# Fitting a helical minibinder to a PadR domain

How do you cover a patch of oily side chains without upsetting the polar groups around it? That is the problem at this site on a bacterial transcription regulator, a PadR N-terminal domain-containing protein. Its helices display methionine, isoleucine, leucine and tryptophan, with charged residues and an exposed loop close by.

The target sequence: MDKEIMKGSIDILLLSIVNTKDMYGYEMVKKLKHNSGELYNMGEGTLYPALKRLENKKWLESYWDNPEVGARRKYYRITDSGKKELARKLQEWKKISDLIKVCSEGIAWIKPLKPTLGKS

The starting minibinder, 71 residues in three helices: SSSRIIRNIIELRQIFERVAERNPGGNREELLKEMRREAEEFVRRTGMSEELAQILFSMVAMFFFLSRSAQ

This is the structural model for those sequences.
Amino acid sequence: MDKEIMKGSIDILLLSIVNTKDMYGYEMVKKLKHNSGELYNMGEGTLYPALKRLENKKWLESYWDNPEVGARRKYYRITDSGKKELARKLQEWKKISDLIKVCSEGIAWIKPLKPTLGKS
Amino acid sequence: SSSRIIRNIIELRQIFERVAERNPGGNREELLKEMRREAEEFVRRTGMSEELAQILFSMVAMFFFLSRSAQ
């Protein structure tokens, strides 16, 4: 229940930041923390299962860098299908946000005028 | 549970809008700092788990700043 919303939100957040540039896991955690005003410190137990899920869906792909010195890092990049899915998810989330705004602004409201989408 | 989450998203969005209205020249970092401060009080009131609250805050922040996309 809450888990499915959390997974869906995590997927959107990760795809969004990797869409800006290829990143390895530590970079993603830093970027999420920065983008949330230092609030969200995603743990490895959340990050890496999400990355595996996104890679299995082929929305991300990974590669190893080729450093002259030091340990190799596993980078993730968004695929073309990942970009399409991100756009679709953002559109869906925007529709929810727009419906919430209409319902809160003075359609007065307490009873749903439309069935909740969760049942349809 | 779904309607409670939707209501929490509405409240967080309203917090973001009020903070932006009070700080019309604020940059992203300044706005996020104020938004976080006000959201923490709201989260305490709702009883949401910390992880869910942080994820919802991050989502609302992303959409808020995307919609202002002049940045």

All structures and binding outcomes here are computed, and none has been measured. Each design is built from and compared with the best one so far, called the parent sequence. Replacements always refer to the binder.

## 1. I10F and R36M

Q: Is I10F with R36M an upgrade over the parent sequence?

A: No, it is predicted to be a large downgrade. In the parent, I10 on helix 1 rests against target I100, while R36 on helix 2 hydrogen-bonds to the backbone of target G37 and E38 and leans on L39. Phenylalanine needs more room, and methionine's side chain cannot donate those bonds. The variant has no reliable placement, and either replacement could be responsible.

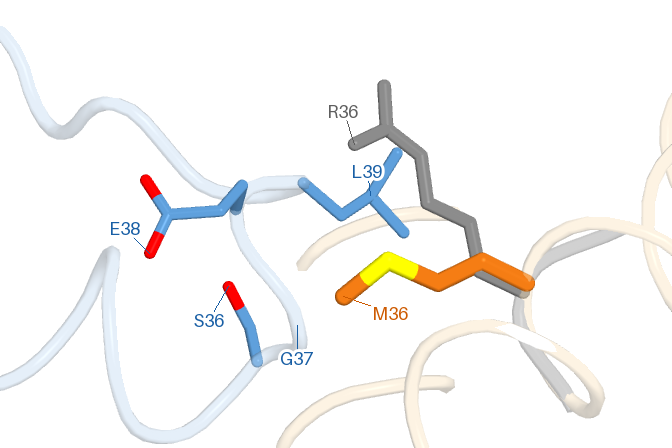
R36M laid onto the parent's pose near target G37, E38 and L39, with the old side chain gray, the new one orange and target residues blue. Dashes in these pictures mark polar contacts in a single prediction; the text follows the consensus of the predictions, so the two can differ.

## 2. R36A and V60H

Q: Do R36A and V60H make a stronger binder or a weaker one?

A: A weaker one, by prediction. Alanine removes the arginine's reach to the target loop, and histidine puts a polar ring on helix 3 where V60 grazes target W93. The new contacts are uncertain, and the two effects cannot be separated.

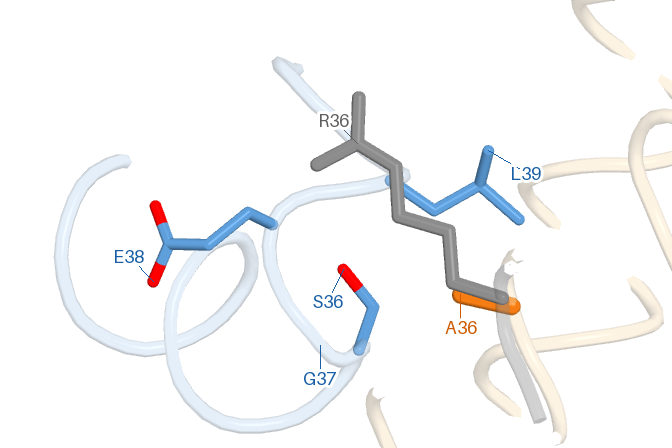
R36A beside target S36, G37, E38 and L39.

## 3. M59R

Q: How would M59R change engagement with the target?

A: It greatly weakens predicted engagement. Binder M59, on helix 3, nestles among target S9, I12, L13 and W93. Arginine finds no convincing bound arrangement, probably because burying a charge in this mostly hydrophobic pocket is costly.

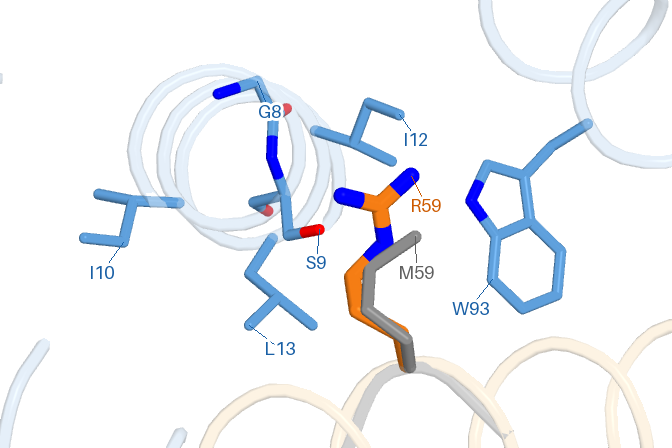
M59R laid onto the parent's pose among target S9, I12, L13 and W93.

## 4. L52F and M62E

Q: Is L52F with M62E an upgrade for binding?

A: No, the computed result is a large downgrade. On the parent's helix 3, L52 meets target M6 and M62 meets target I12. A carboxylate beside isoleucine is a plausible liability, but with two replacements and no dependable structure, this design cannot establish the cause.

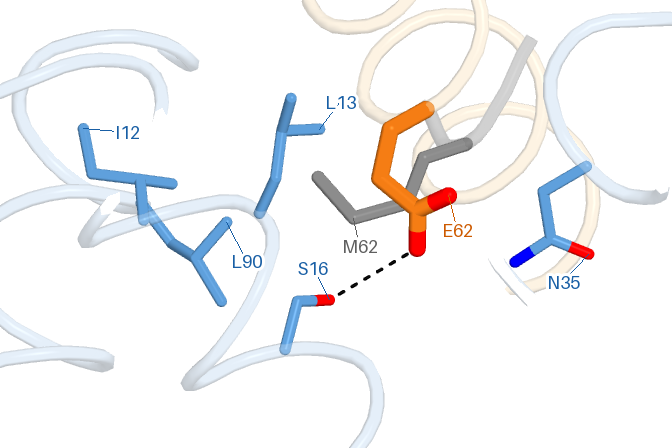
M62E near target I12, L13, S16 and L90.

## 5. E40R

Q: Which better describes the E40R variant, a stronger binder or a weaker one?

A: A weaker one in the prediction. Binder E40, on helix 2, only brushes target L39, and the variant cannot be placed with confidence. Reversing the charge might disturb binder R36 one turn away, but the contacts do not explain the loss.

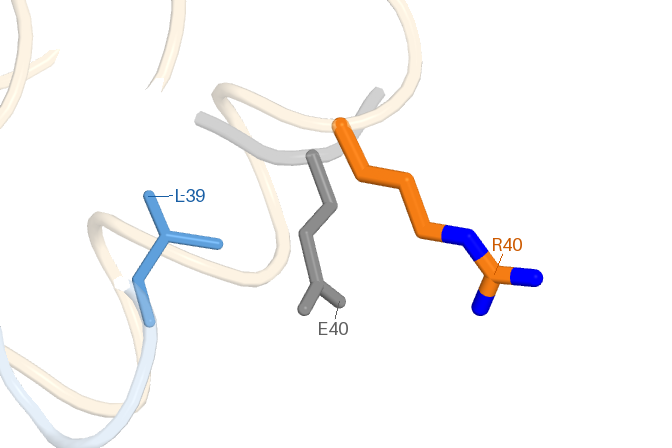
E40R next to target L39.

## 6. I10V and M62W

Q: How would I10V and M62W together change engagement?

A: They are expected to weaken it sharply. Valine trims the side chain facing target I100, while tryptophan puts a rigid double ring where flexible methionine meets target I12. Crowding is possible, though the modelled complex is too uncertain to confirm it or single out either replacement.

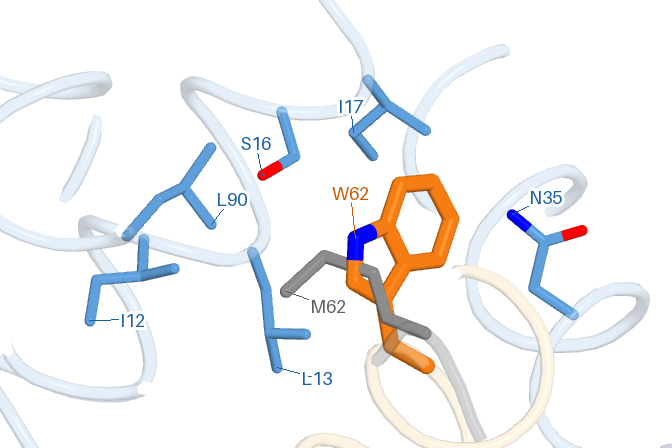
M62W near target I12, L13, S16 and L90.

## 7. R36E

Q: Is R36E an upgrade over the parent sequence?

A: No, it is a large predicted downgrade, with no trustworthy pose. Arginine can donate hydrogen bonds to the backbone carbonyls of target G37 and E38. Glutamate cannot, and its charge may also repel target E38.

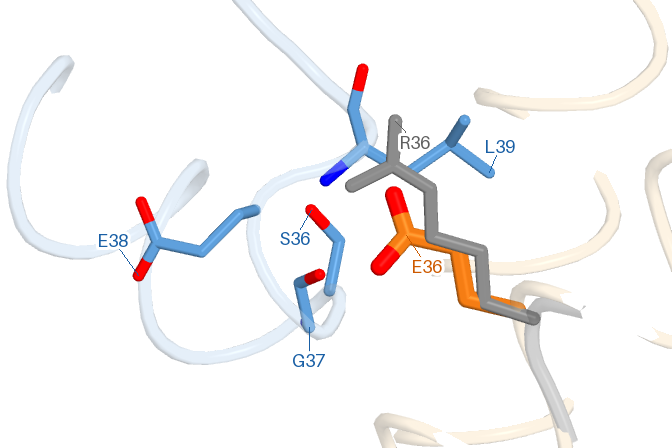
R36E laid onto the parent's pose beside target G37, E38 and L39.

## 8. E29D

Q: Is the E29D variant a stronger binder or a weaker one?

A: Neither; it is predicted to bind about equally. Binder E29, on helix 2, lies against target H34. The shorter aspartate keeps the charge but hardly reaches that ring, which suggests the contact contributes little. The parent stays.

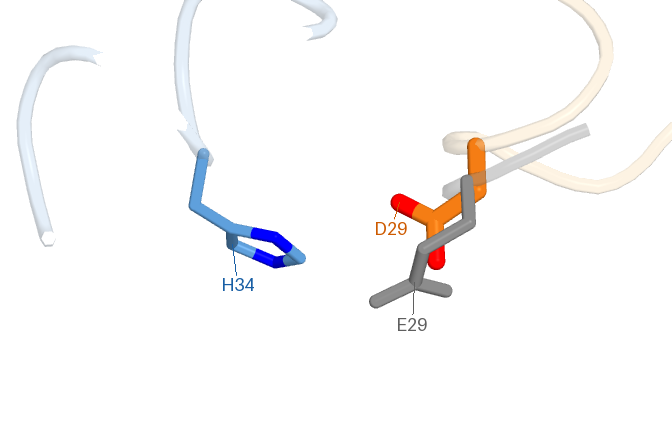
E29D next to target H34.

## 9. R36N

Q: How would R36N change engagement with the target?

A: It greatly weakens modelled engagement and leaves the binder's placement unresolved. Asparagine can donate hydrogen bonds, but it is short and neutral. Since every replacement of R36 tried so far appears in a poorer design, the target's G37–L39 stretch seems to favor arginine's combination of reach, donors and positive charge.

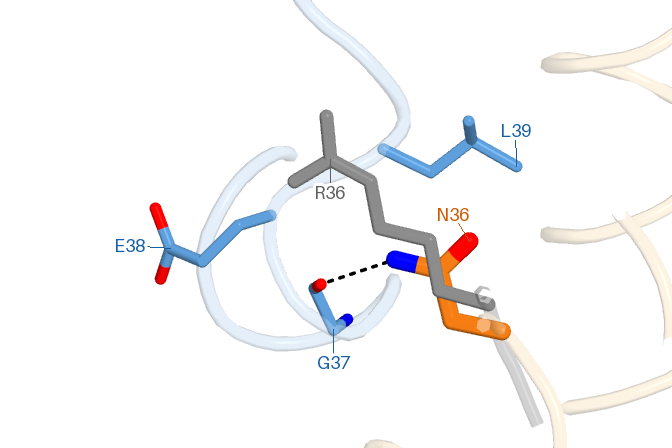
R36N beside target G37, E38 and L39.

## 10. I6T and I55V

Q: Is I6T with I55V an upgrade over the parent, still the starting sequence?

A: Yes, it is a predicted upgrade. Binder I6 skims target I100, whereas threonine makes no lasting contact. On helix 3, the smaller V55 keeps isoleucine's partners, target M6, I10 and Y40. Elsewhere, binder L52 gains contact with target D2, and binder R13 no longer sits close to the like-charged target K101. The helices may settle more comfortably, but neither replacement can take sole credit. Both carry forward.

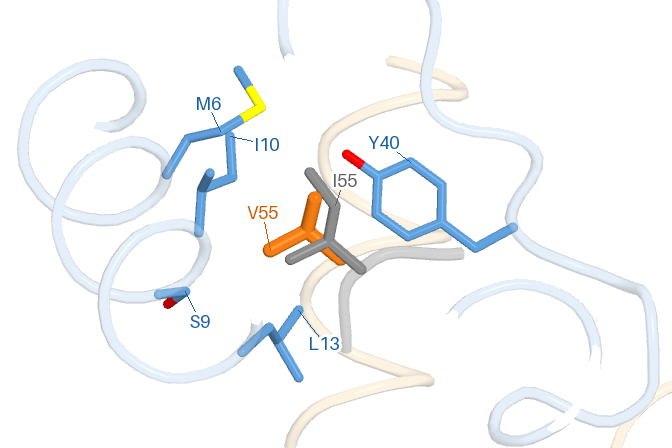
I55V among target M6, I10 and Y40.

## 11. T6F and I9L

Q: Do T6F and I9L give a stronger binder or a weaker one?

A: A stronger binder, as computed. Where threonine had no steady partner, F6 on helix 1 lies across target L99, I100 and C103. L9 keeps isoleucine's contacts with target W93 and I100. Binder I10 also reaches target C103, and binder R13 now touches target K101 despite their like charges. Covering more hydrophobic surface is a likely explanation, although the pair is only tested together. Both enter the parent sequence.

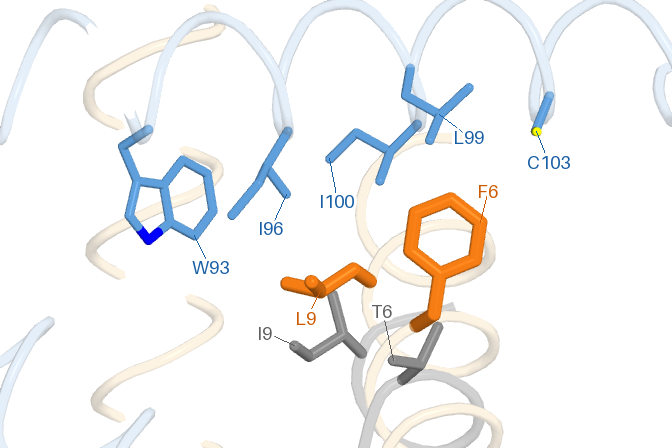
T6F and I9L near target W93, L99, I100 and C103.

## 12. I10V and Q54N

Q: How would I10V with Q54N change engagement?

A: The pair weakens predicted engagement. Binder V10 still touches target I100, C103 and S104. On helix 3, Q54 spans target L39 and Y40, but the shorter asparagine reaches only Y40. That lost contact is a plausible cause, though this design does not isolate it.

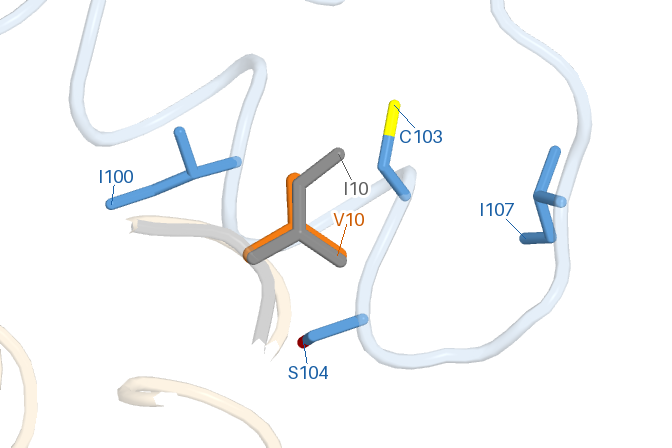
I10V facing target I100, C103 and S104.

## 13. S58N

Q: Is S58N an upgrade for binding?

A: No, it is modelled as a large downgrade. Binder S58, on helix 3, sits directly against target L13. The variant has no well-defined pose, so the reason is an inference: a larger amide may not fit, or may be buried without hydrogen-bond partners.

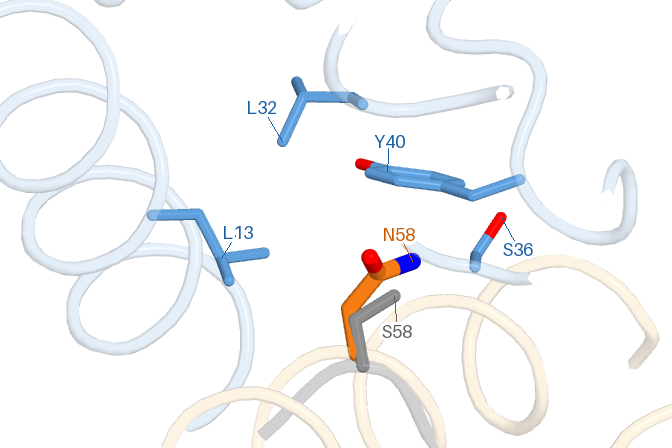
S58N among target L13, L32, S36 and Y40.

## 14. Q14T and M59T

Q: Is the variant with Q14T and M59T a stronger binder or a weaker one?

A: A much weaker one, by prediction. Binder position 14 loses its contact with target S104. T59 only grazes target S9, I12 and L13 and no longer reaches W93, while helix 1 sheds contacts with target L99, I100 and C103. A short, branched threonine probably underfills methionine's pocket, though Q14T may share the blame.

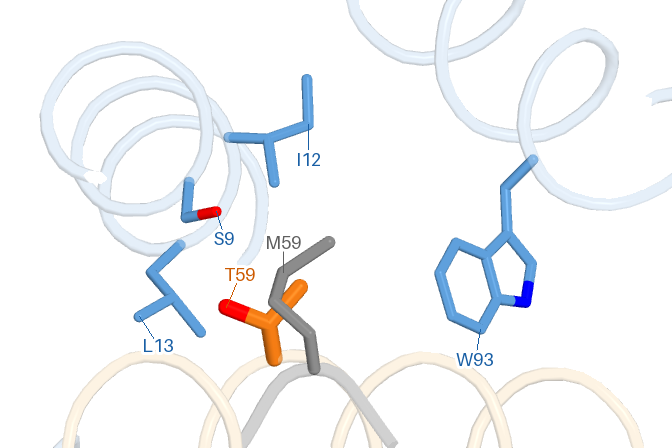
M59T with target S9, I12, L13 and W93.

## 15. L52F

Q: How would L52F alone change engagement?

A: It strengthens predicted engagement. Leucine on helix 3 touches target D2 and M6; phenylalanine keeps both and adds target I5. Binder R36 also picks up a hydrogen bond to the backbone of target G37. The broader ring appears to cover the target's first helix better, and it joins the parent sequence. This points to M62E as the likelier problem in design 4, although the parent there was different.

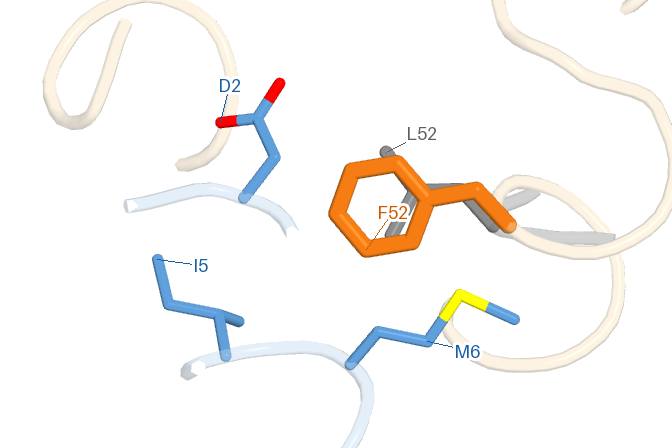
L52F against target D2, I5 and M6.

## 16. I10V

Q: Is I10V alone an upgrade over the parent sequence?

A: No, it is a sideways move in predicted binding, and isoleucine stays. Valine preserves the contacts with target I100, C103 and S104, though binder R36 loses its bond to target G37. This tolerance suggests that M62W and Q54N drove the losses in designs 6 and 12.

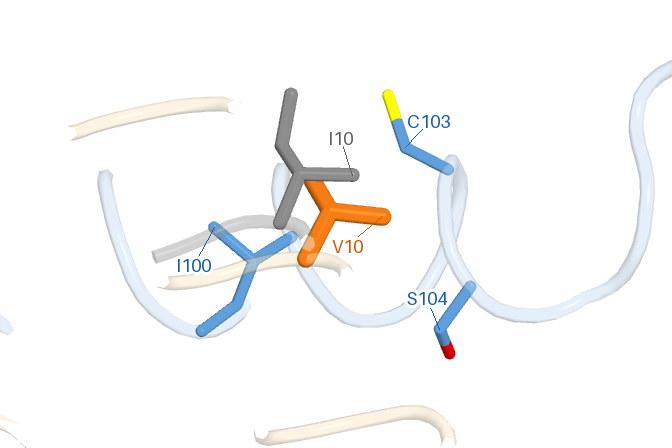
I10V beside target I100, C103 and S104.

## 17. E51K and M59H

Q: Do E51K and M59H make a stronger binder or a weaker one?

A: A far weaker one is predicted, with no credible placement. Binder E51, on helix 3, touches target M6 and hydrogen-bonds to target Y40 and T46. Lysine cannot accept bonds from those hydroxyls. Histidine, meanwhile, brings a rigid polar ring to the pocket lined by target I12, L13 and W93. Either change could be damaging.

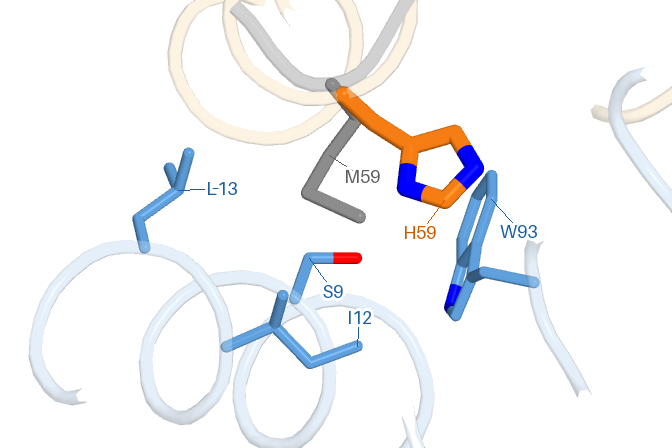
M59H laid onto the parent's pose among target S9, I12, L13 and W93.

## 18. E21R and L32V

Q: How would E21R and L32V change engagement?

A: They leave computed engagement about the same. Binder position 21 has no persistent target contact with either charge. On helix 2, valine trades leucine's glancing contacts with target N35, S36 and G37 for firmer ones with S36 and G37, and binder K33 also meets target G37. These edge contacts apparently add little, and neither replacement is kept.

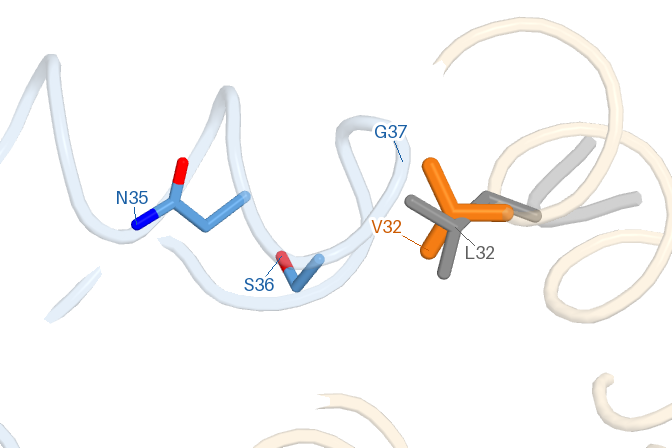
L32V near target N35, S36 and G37.

## 19. M59L and S69G

Q: Is M59L with S69G an upgrade for binding?

A: No, it is a predicted downgrade. Leucine retains target S9, I12 and W93 but misses L13. Binder V55 gains target S9, while binder R36 loses its bond to target G37 and binder F63 loses target K94. Branched leucine may fit less well than methionine. Position 69 has no steady target contact before or after, but glycine could loosen helix 3, so the cause remains open.

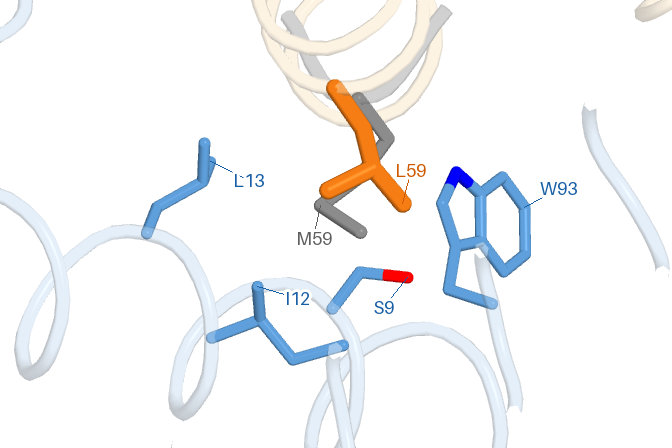
M59L among target S9, I12, L13 and W93.

## What this target wants from a binder

The best sequence is design 15, which differs from the start by I6F, I9L, L52F and I55V. It is predicted to bind far better than the start, with a confidently modelled interface.

The final sequence: SSSRIFRNLIELRQIFERVAERNPGGNREELLKEMRREAEEFVRRTGMSEEFAQVLFSMVAMFFFLSRSAQ

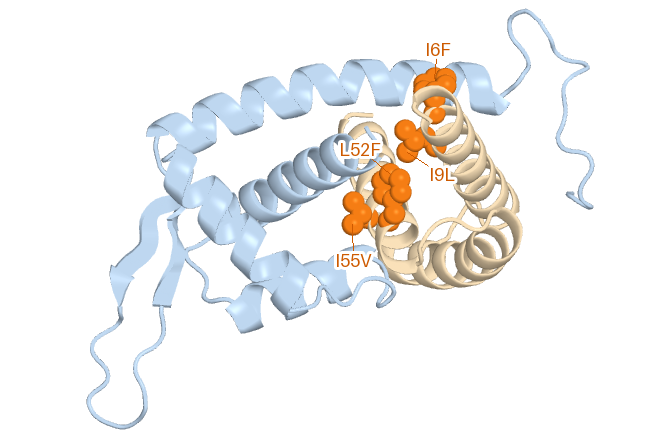
The whole final complex, with the target pale blue, the binder pale orange and side chains that differ from the start as orange spheres.

The predictions favor a closely fitted, mostly hydrophobic face on binder helix 3. Flexible M59 fills the pocket formed by target S9, I12, L13 and W93. Small V55 and S58 sit beside it, while aromatic F52 covers target I5 and M6, and F63 covers target L90 and W93. On helix 1, they favor F6 together with L9 along the target's W93–I100 surface, with either isoleucine or valine at binder position 10.

Around this core, the favored polar residues have reach and suitable hydrogen-bonding groups: binder R36 for the target's G37–L39 loop, E51 for the hydroxyls of target Y40 and T46, and Q54 across target L39 and Y40. Binder positions 21, 29 and 32 appear more forgiving.

The predictions argue most directly against arginine at binder position 59, asparagine at 58, glutamate or asparagine at 36, and reversing the charge at 40. Paired replacements add more tentative warnings against other substitutes for M59, charge or bulk at 62, a shorter side chain at 54 and lysine at 51.